# Fitting a helical minibinder to TusB

The chemical problem on this surface is that greasy side chains, charged groups and polar backbone lie close together. A binder has to cover the nonpolar parts without stripping water from polar groups that it cannot then pair. The target was the sulfurtransferase complex subunit TusB from Zhongshania, and the binder was a 90-residue minibinder.

Target sequence: MRLHILNSPESLSRCQSLLVETDSLIFIEDAAVLACRQLSGVNADISLYALDDDLKRRGIIAASNVNAVTMEEFVDLCAEHSQCLSW

Starting binder: SKKASEFFRELLQFQSEIFEFVVSARRQGPEDFEERLSEPSEELKEKLRFRLKEHSVSRQSRSAFRTALRIFDRDLDSNVEEYRRAFRRQ

A model of the two together, with the target as the first chain:
């Protein structure tokens, strides 16, 4: 199970074909805009996260299926996954 | 803390540079992608490893920082291979 770290809206298309149902996505930086968008073609079993600091700086309210996390929780997510990739 | 947050973001930026390097190699042409990627990606990985070691020696003992450094060092080689596979299919 892998944690995919997305830092731009374009990051999703870069990794989307590699996603498996046990994977997670985290939206940081400019990818925070994805936290309030419908994500076509993303398996519903994939866990979705967003860095709360980045949501707040951009005035974004995340969708109910996106878990807002602190920086400390983000580090814990990285430790819990077997691999972390930035796209 | 703000300092811890900035350090973690720096490590994330290093990881993203590996991806951007692979993208650049692919954009230069598909014919020699595997060869073009192999040698320069090893050089970039060694630079990242050196910076990770440098940070681990000079940083405070806070557990979260050591955990972040260990995670990114753990995944360095496997991430290059995953990016390779992603662009090989295109």
């Amino acid at each position: 199970m892998r944690l995919h770290i997305l830092n731009s809206p374009e990051s999703l298309s870069r990794c989307q074909s590699l996603l498996v149902e046990t994977d997670s996505l985290i939206f940081i930086e400019d990818a925070a805009v994805l936290a309030c968008r419908q994500l076509s073609g993303v398996n519903a079993d994939i866990s979705l996260y967003a860095l709360d600091d980045d949501l707040k700086r951009r005035g974004i309210i995340a969708a109910s299926n996106v878990n807002a996390v602190t920086m400390e929780e983000f580090v814990d997510l990285c430790a819990e996954h077997s691999q972390c990739l930035s796209w | 803390s703000k300092k811890a947050s900035e350090f973690f973001r720096e490590l994330l930026q290093f990881q993203s540079e590996i991806f951007e390097f692979v993208v650049s190699a692919r954009r230069q042409g598909p014919e020699d992608f595997e060869e073009r990627l192999s040698e320069p990606s090893e050089e970039l990985k060694e630079k990242l490893r050196f910076r990770l070691k440098e940070h681990s020696v000079s940083r405070q003992s806070r557990s979260a920082f050591r955990t972040a450094l260990r995670i990114f060092d753990r995944d360095l080689d496997s991430n290059v291979e995953e990016y390779r596979r992603a662009f090989r299919r295109q």

All structures and binding effects here were computed, and none was measured. In each round, a script made one or more swaps in the best design so far. Swaps always refer to binder residues.

## Helix 1 and the end of helix 3

The starting design had no reliably modelled position on the target. Round 1 combined F8D and R9S in helix 1 with I71V in helix 3, and predicted affinity fell. The swaps traded an aromatic ring for an acid, removed a positive charge and trimmed a hydrophobic side chain. Neither version docked convincingly, so contacts could not explain the drop. The starting design stayed.

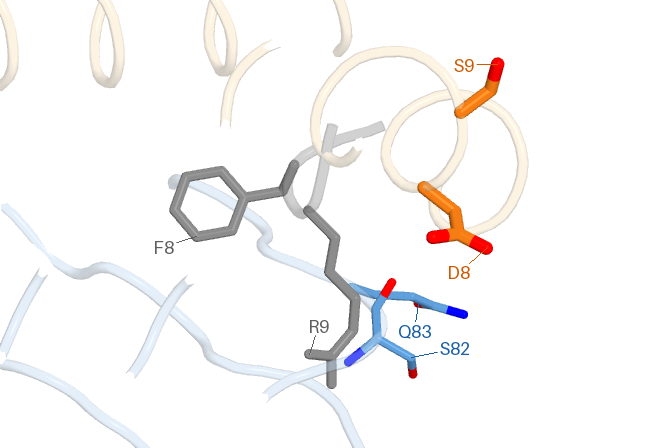
F8D and R9S near target S82 and Q83, with the old binder laid onto the new pose; old side chains are gray, new ones orange and target residues blue. Each close-up shows one of several predicted models, with close polar atoms joined by dashes; some don't hold up in repeat predictions, and the text doesn't count them.

When R89S was introduced at the end of helix 3 in round 2, predicted binding was essentially unchanged. The placement remained uncertain with either the long cation or the small hydroxyl, and the swap was not kept.

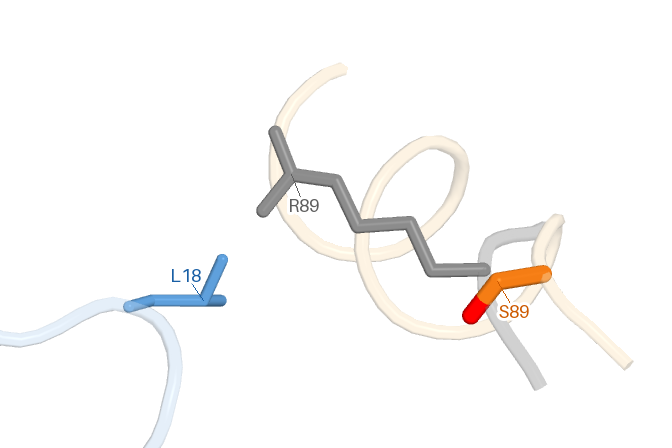
R89S with target L18.

Round 3 tried F8I, D75R and R89P, and the modelled interaction suffered. The set removed a ring, reversed a charge and put proline near a helix end. With still no trustworthy complex to inspect, I could not single out a cause, and all were dropped.

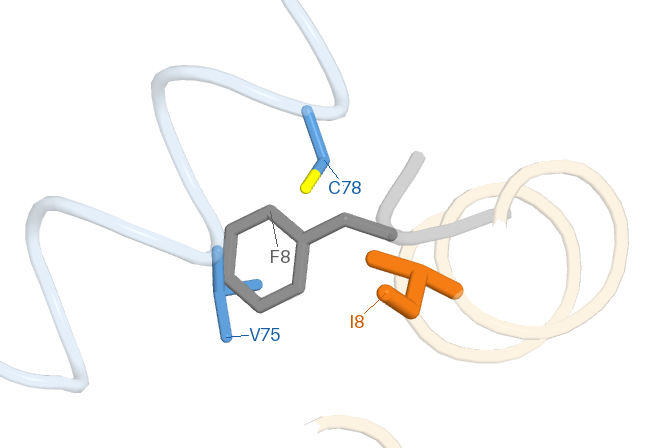
F8I near target V75 and C78, with the old binder laid onto the new pose.

In round 4, the E82T variant was predicted to engage the target far more strongly than the starting design did. A well-defined complex appeared, in which T82 on helix 3 hydrogen-bonded to target Q83 and lay against target L85 and W87.

Threonine offers a hydroxyl for a polar partner and a methyl for nonpolar neighbors. Glutamate probably brought too much length and charge to this spot, although its own contacts were unknown. E82T became the best design so far.

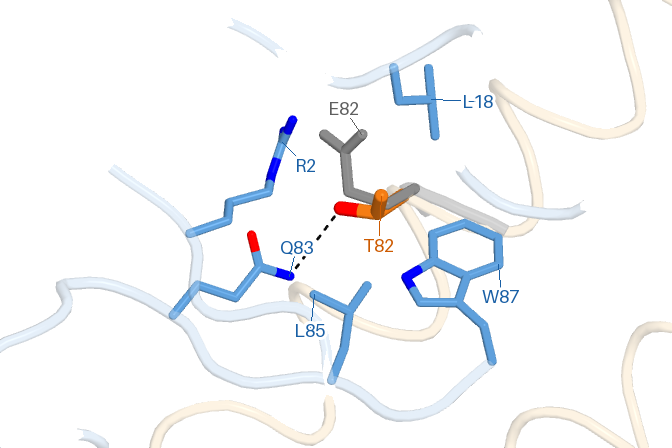
E82T with target R2, L18, Q83, L85 and W87.

## Helix 1 against the acidic and hydrophobic patches

In the R9W variant of round 5, the binder's predicted hold was weaker. R9 had formed salt bridges with target E29 and D54 and rested on target M71, despite the like charge of target R57 nearby. Tryptophan touched target I28, E29, L51 and M71 but could not pair with the acids.

Binder Q15 also lost its contact with target S86, and binder S16 its hydrogen bond to target N7. The extra nonpolar contact apparently did not repay these losses, so R9 stayed.

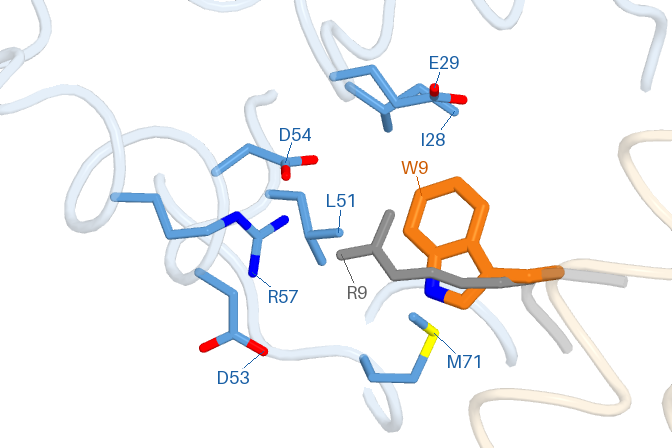
R9W among target I28, E29, L51, D53, D54, R57 and M71.

Round 6 paired R9M with R74L, a probable severe impairment. The complex could no longer be placed reliably. Methionine lacked the charge behind R9's salt bridges, and leucine could not replace the hydrogen bond from R74, on helix 3, to the backbone of target H81. Either loss might have mattered, and the pair was discarded.

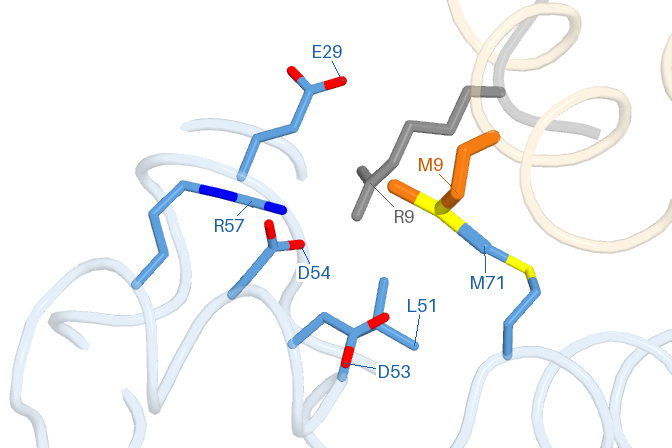
R9M with target E29, L51, D53, D54, R57 and M71.

Round 7 brought F8Y, L12P and N79Q, and computed affinity dropped sharply. Beforehand, F8 had nestled against target M71, F74 and V75, and L12 against target I5 and F74. N79, on helix 3, had hydrogen-bonded to target Q83 and the backbone of target C84 while touching target L85.

The variant had no dependable binding mode. Proline within a helix is an obvious suspect, but a hydroxyl on the ring or a longer amide could also have spoiled the fit. None was kept.

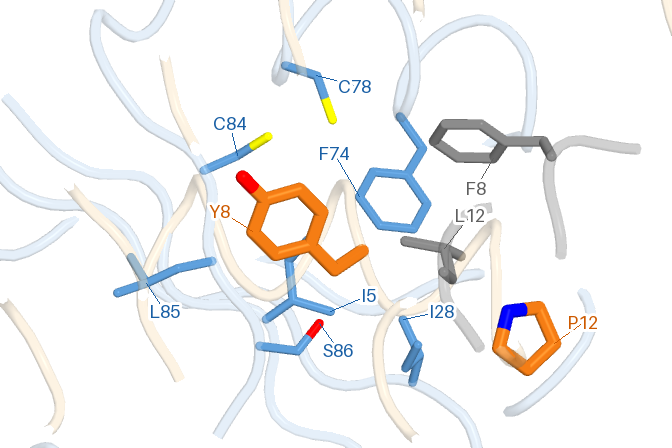
F8Y and L12P laid onto the earlier design's pose, with target I5, I28, F74, C78, C84, L85 and S86.

## Helix 3 along the target's C-terminal stretch

When A86V was introduced in round 8, predicted binding improved. Alanine had touched target L18 and W87, whereas valine showed steady contact only with L18 in this model. The gain therefore did not come from new partners. My guess is that the branched side chain filled the space beside the leucine more snugly. A86V was carried forward.

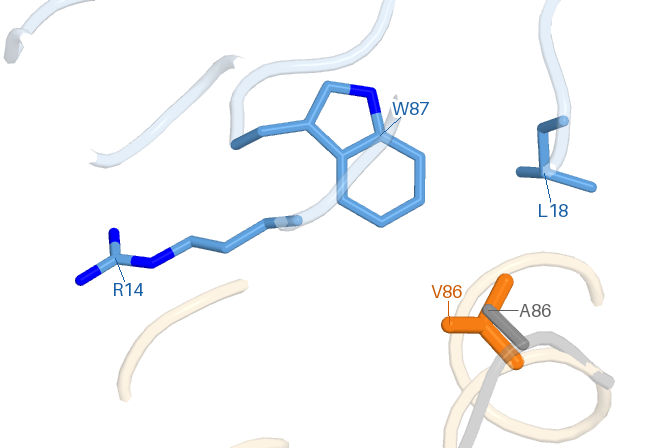
A86V with target R14, L18 and W87.

Round 9 tested R74L alone, and the modelled interaction suffered badly. Binder R74 had been hydrogen-bonding to the backbone of target C78 and H81, where a target helix runs out into a loop. Helix ends expose carbonyl oxygens, which suit arginine's hydrogen-bond donors.

Leucine made no lasting contact. Binder F8 picked up target C78, but binder S5 lost target M71 and binder Q15 lost its bond to the backbone of target S86, suggesting a wider shift. R74 stayed, and its removal could by itself have accounted for round 6.

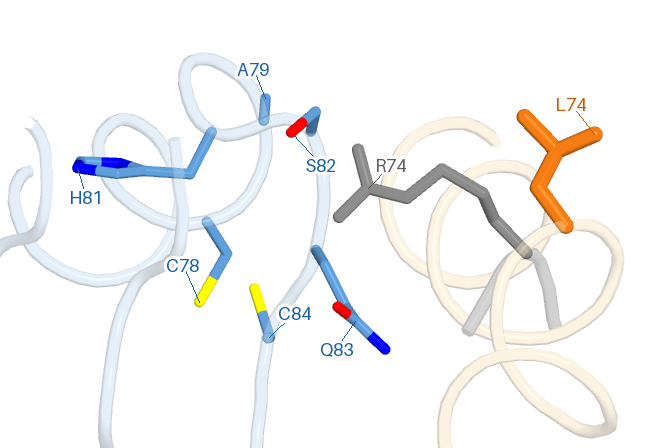
R74L with target C78, A79, H81, S82, Q83 and C84.

## The edges of the two-helix face

In round 10, the Q13R variant was predicted to engage the target about as strongly as the best design so far. Neither side chain at this helix 1 position held a contact. Binder R74 lost its bond to the backbone of target C78 at no evident cost. The swap was not adopted.

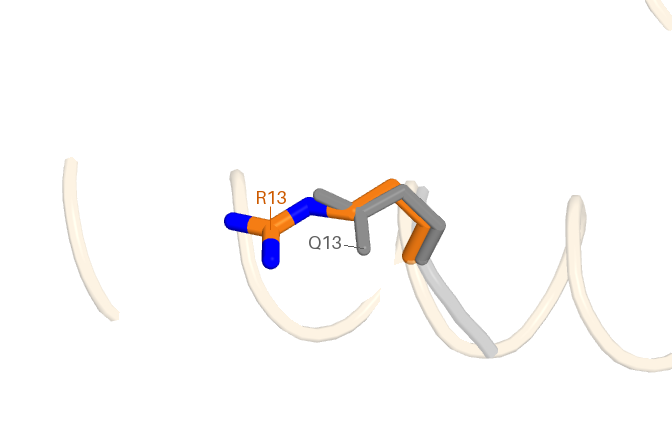
Q13R, with no target residue close enough to draw.

With S5L, F8R and I71L in round 11, the binder's predicted hold was much weaker. S5 had touched target M71, F8 had covered target M71, F74 and V75, and I71 had sat against target C78 and A79. The variant lacked a credible docked position. A charge on that greasy patch looked costly, but added bulk at position 5 or altered branching at 71 could have contributed. All were dropped.

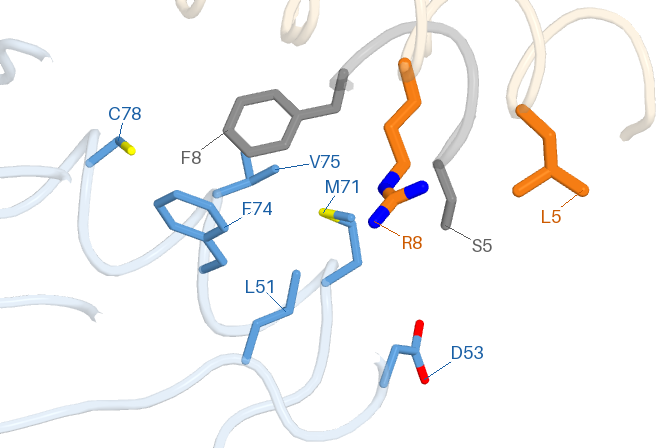
F8R and S5L laid onto the earlier design's pose, with target L51, D53, M71, F74, V75 and C78.

Round 12 combined Q13R, V23E and A64R, a probable improvement. Positions 13 and 23 on helix 1 stayed clear of the target before and after. A64 on helix 3 had also been out of reach, but arginine stretched along target E72 and V75 and formed a salt bridge with target D76.

That charge pairing was the most plausible explanation, especially as Q13R alone had been neutral, but A64R was never separated from V23E. The whole set was carried forward.

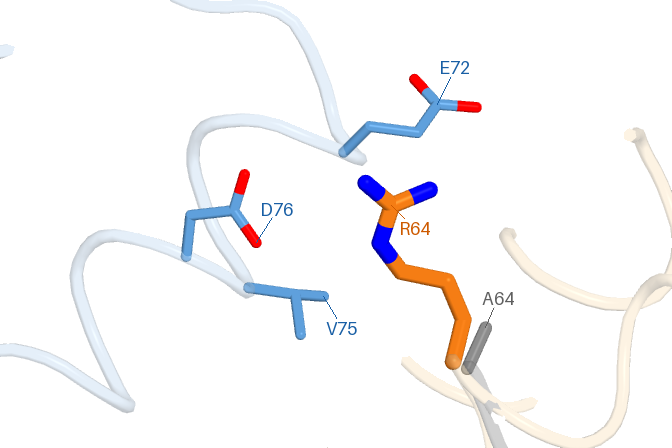
A64R with target E72, V75 and D76.

## Contacts across the middle of the face

Round 13 repeated R74L in the updated design, and predicted affinity fell steeply. The arginine's hydrogen bond to the backbone of target H81 vanished, and leucine found no partner. Binder Q15 also lost its contact with target L85 and a hydrogen bond to target S86. As in round 9, the disturbance reached helix 1, suggesting that R74 helped seat both helices. It was retained.

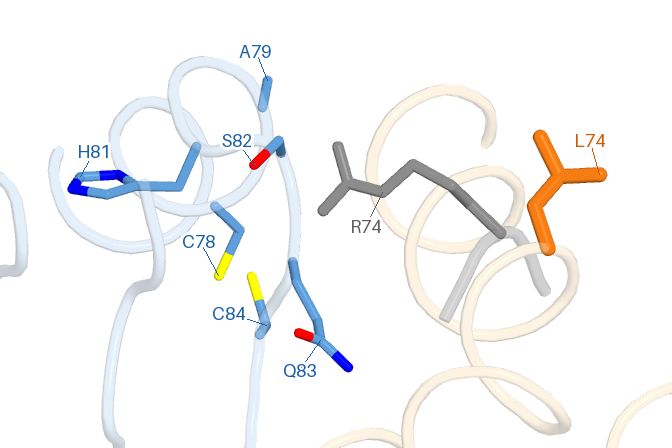
R74L in the updated design, with target C78, A79, H81, S82, Q83 and C84.

When K2R and L12I were introduced in round 14, predicted binding weakened. Position 2 had no stable contact either way, and I12 touched target I5 and F74 just as L12 had. The contacts thus left the result unexplained. Isoleucine branches closer to the backbone and is less comfortable in a helix, which might have mattered. Neither swap was kept.

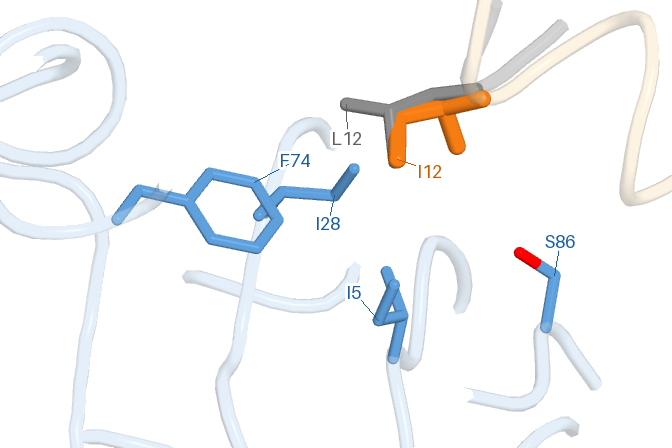
L12I with target I5, I28, F74 and S86.

## Helix 2 and the ends of helix 3

The modelled interaction was essentially unaffected by E54T in round 15. This helix 2 position did not engage the target as either residue, which would explain why its charge mattered little. E54 stayed.

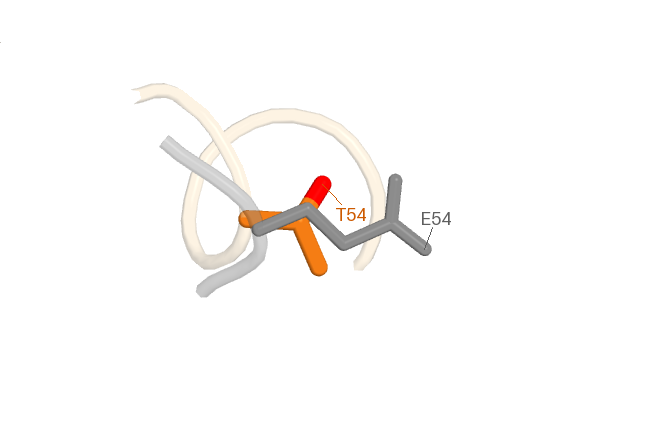
E54T, with no target residue close enough to draw.

In round 16, the S63R variant was predicted to bind about as strongly as the best design so far. Although it sat next to binder R64 on helix 3, position 63 had no persistent partner as serine or arginine. The swap was left out.

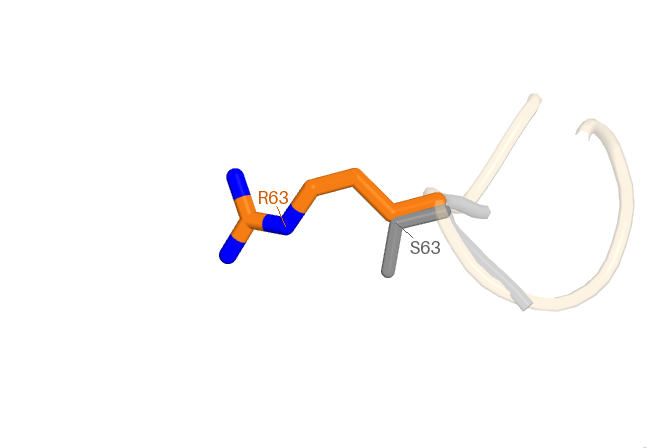
S63R, with no target residue close enough to draw.

In the Y83S variant of round 17, the predicted hold was far weaker. Binder Y83, late in helix 3, had lain against target L85 and W87 and hydrogen-bonded to the backbone of target S86. With serine, the model no longer settled on a reliable complex. Serine keeps a hydroxyl, but presumably lacked both the reach for that bond and the ring to cover those side chains. Y83 stayed.

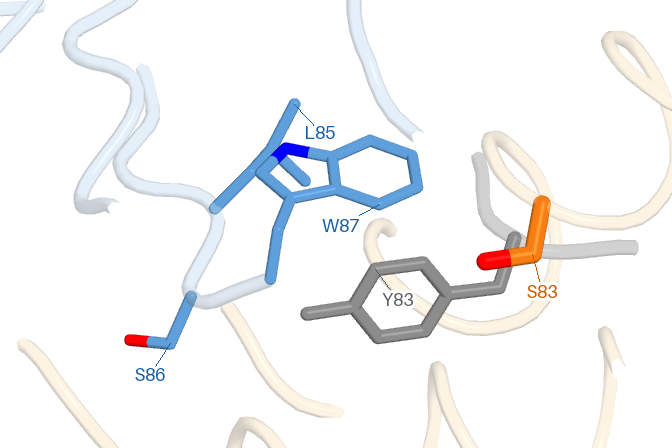
Y83S with target L85, S86 and W87.

## The rim around target E72 and D76

Round 18 put A4L and S24R into helix 1, a probable improvement. A4 had not reached the target, whereas L4 leaned on target E72, presumably against its carbon stem. Position 24 remained out of contact. The backbone of binder S1 also gained a hydrogen bond to target E72, and binder F8 reached target C78.

The start of helix 1 seemed better seated, although the swaps were not tested separately. Both were carried forward.

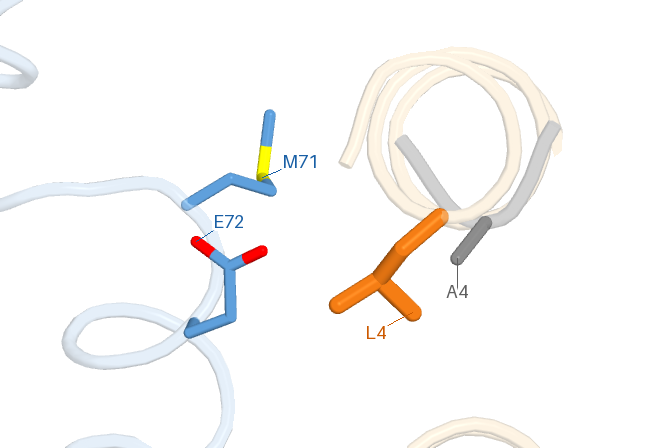
A4L with target M71 and E72.

Round 19 retried S63R, and predicted affinity stayed about the same. Again, neither residue made a steady contact. Binder R74 gained a hydrogen bond to the backbone of target S82 without a clear benefit, and the swap was not kept.

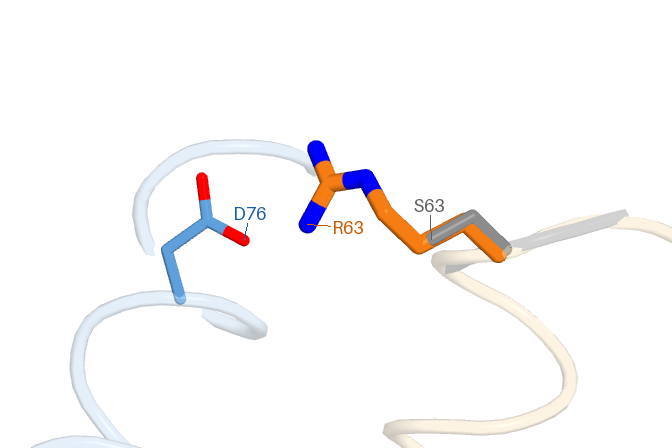
S63R with target D76.

## What this surface wants from a binder

The overall best was the round 18 design, carrying A4L, Q13R, V23E, S24R, A64R, E82T and A86V. It had a confidently modelled interface and was predicted to bind far better than the start.

Final binder: SKKLSEFFRELLRFQSEIFEFVERARRQGPEDFEERLSEPSEELKEKLRFRLKEHSVSRQSRSRFRTALRIFDRDLDSNVETYRRVFRRQ

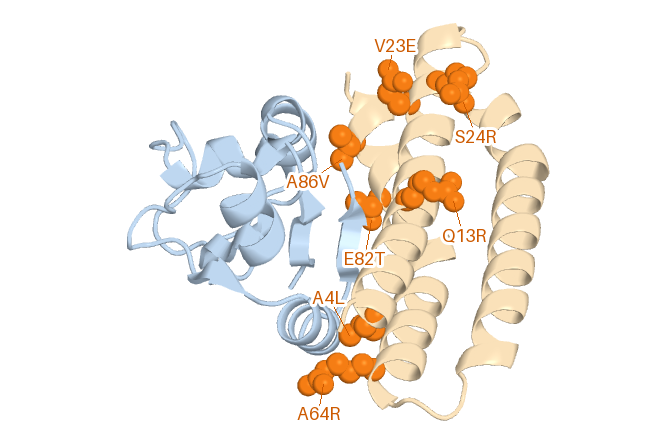
The final complex, with the target pale blue, the binder pale orange and side chains that differ from the start as orange spheres.

The predictions favored an interface carried by helices 1 and 3. The clearest evidence came from single swaps in the binder. Position 82 preferred a compact threonine beside target Q83 and L85, and position 83 a tyrosine spanning target L85 to W87. Position 86 preferred valine to alanine against target L18. Arginine was favored at 9, facing target E29 and D54, and at 74, bonding to the backbone of target H81.

The models also supported hydrophobic residues at binder positions 8, 12 and 71, over target I5, M71, F74, V75, C78 and A79. Binder Q15 and N79 supplied amides for the target's C-terminal strand. At the rim, binder L4 and R64 met target E72, with R64 also pairing with target D76. All of these rested on contacts and combined swaps, so they were less certain.

The predictions argued against hydrophobic replacements for binder R9 or R74, glutamate at 82 and shrinking Y83 to serine. More tentatively, they discouraged charge at 8 and proline or isoleucine at 12. The swaps tried alone at 13, 54 and 63, which had no steady target contact, made little predicted difference.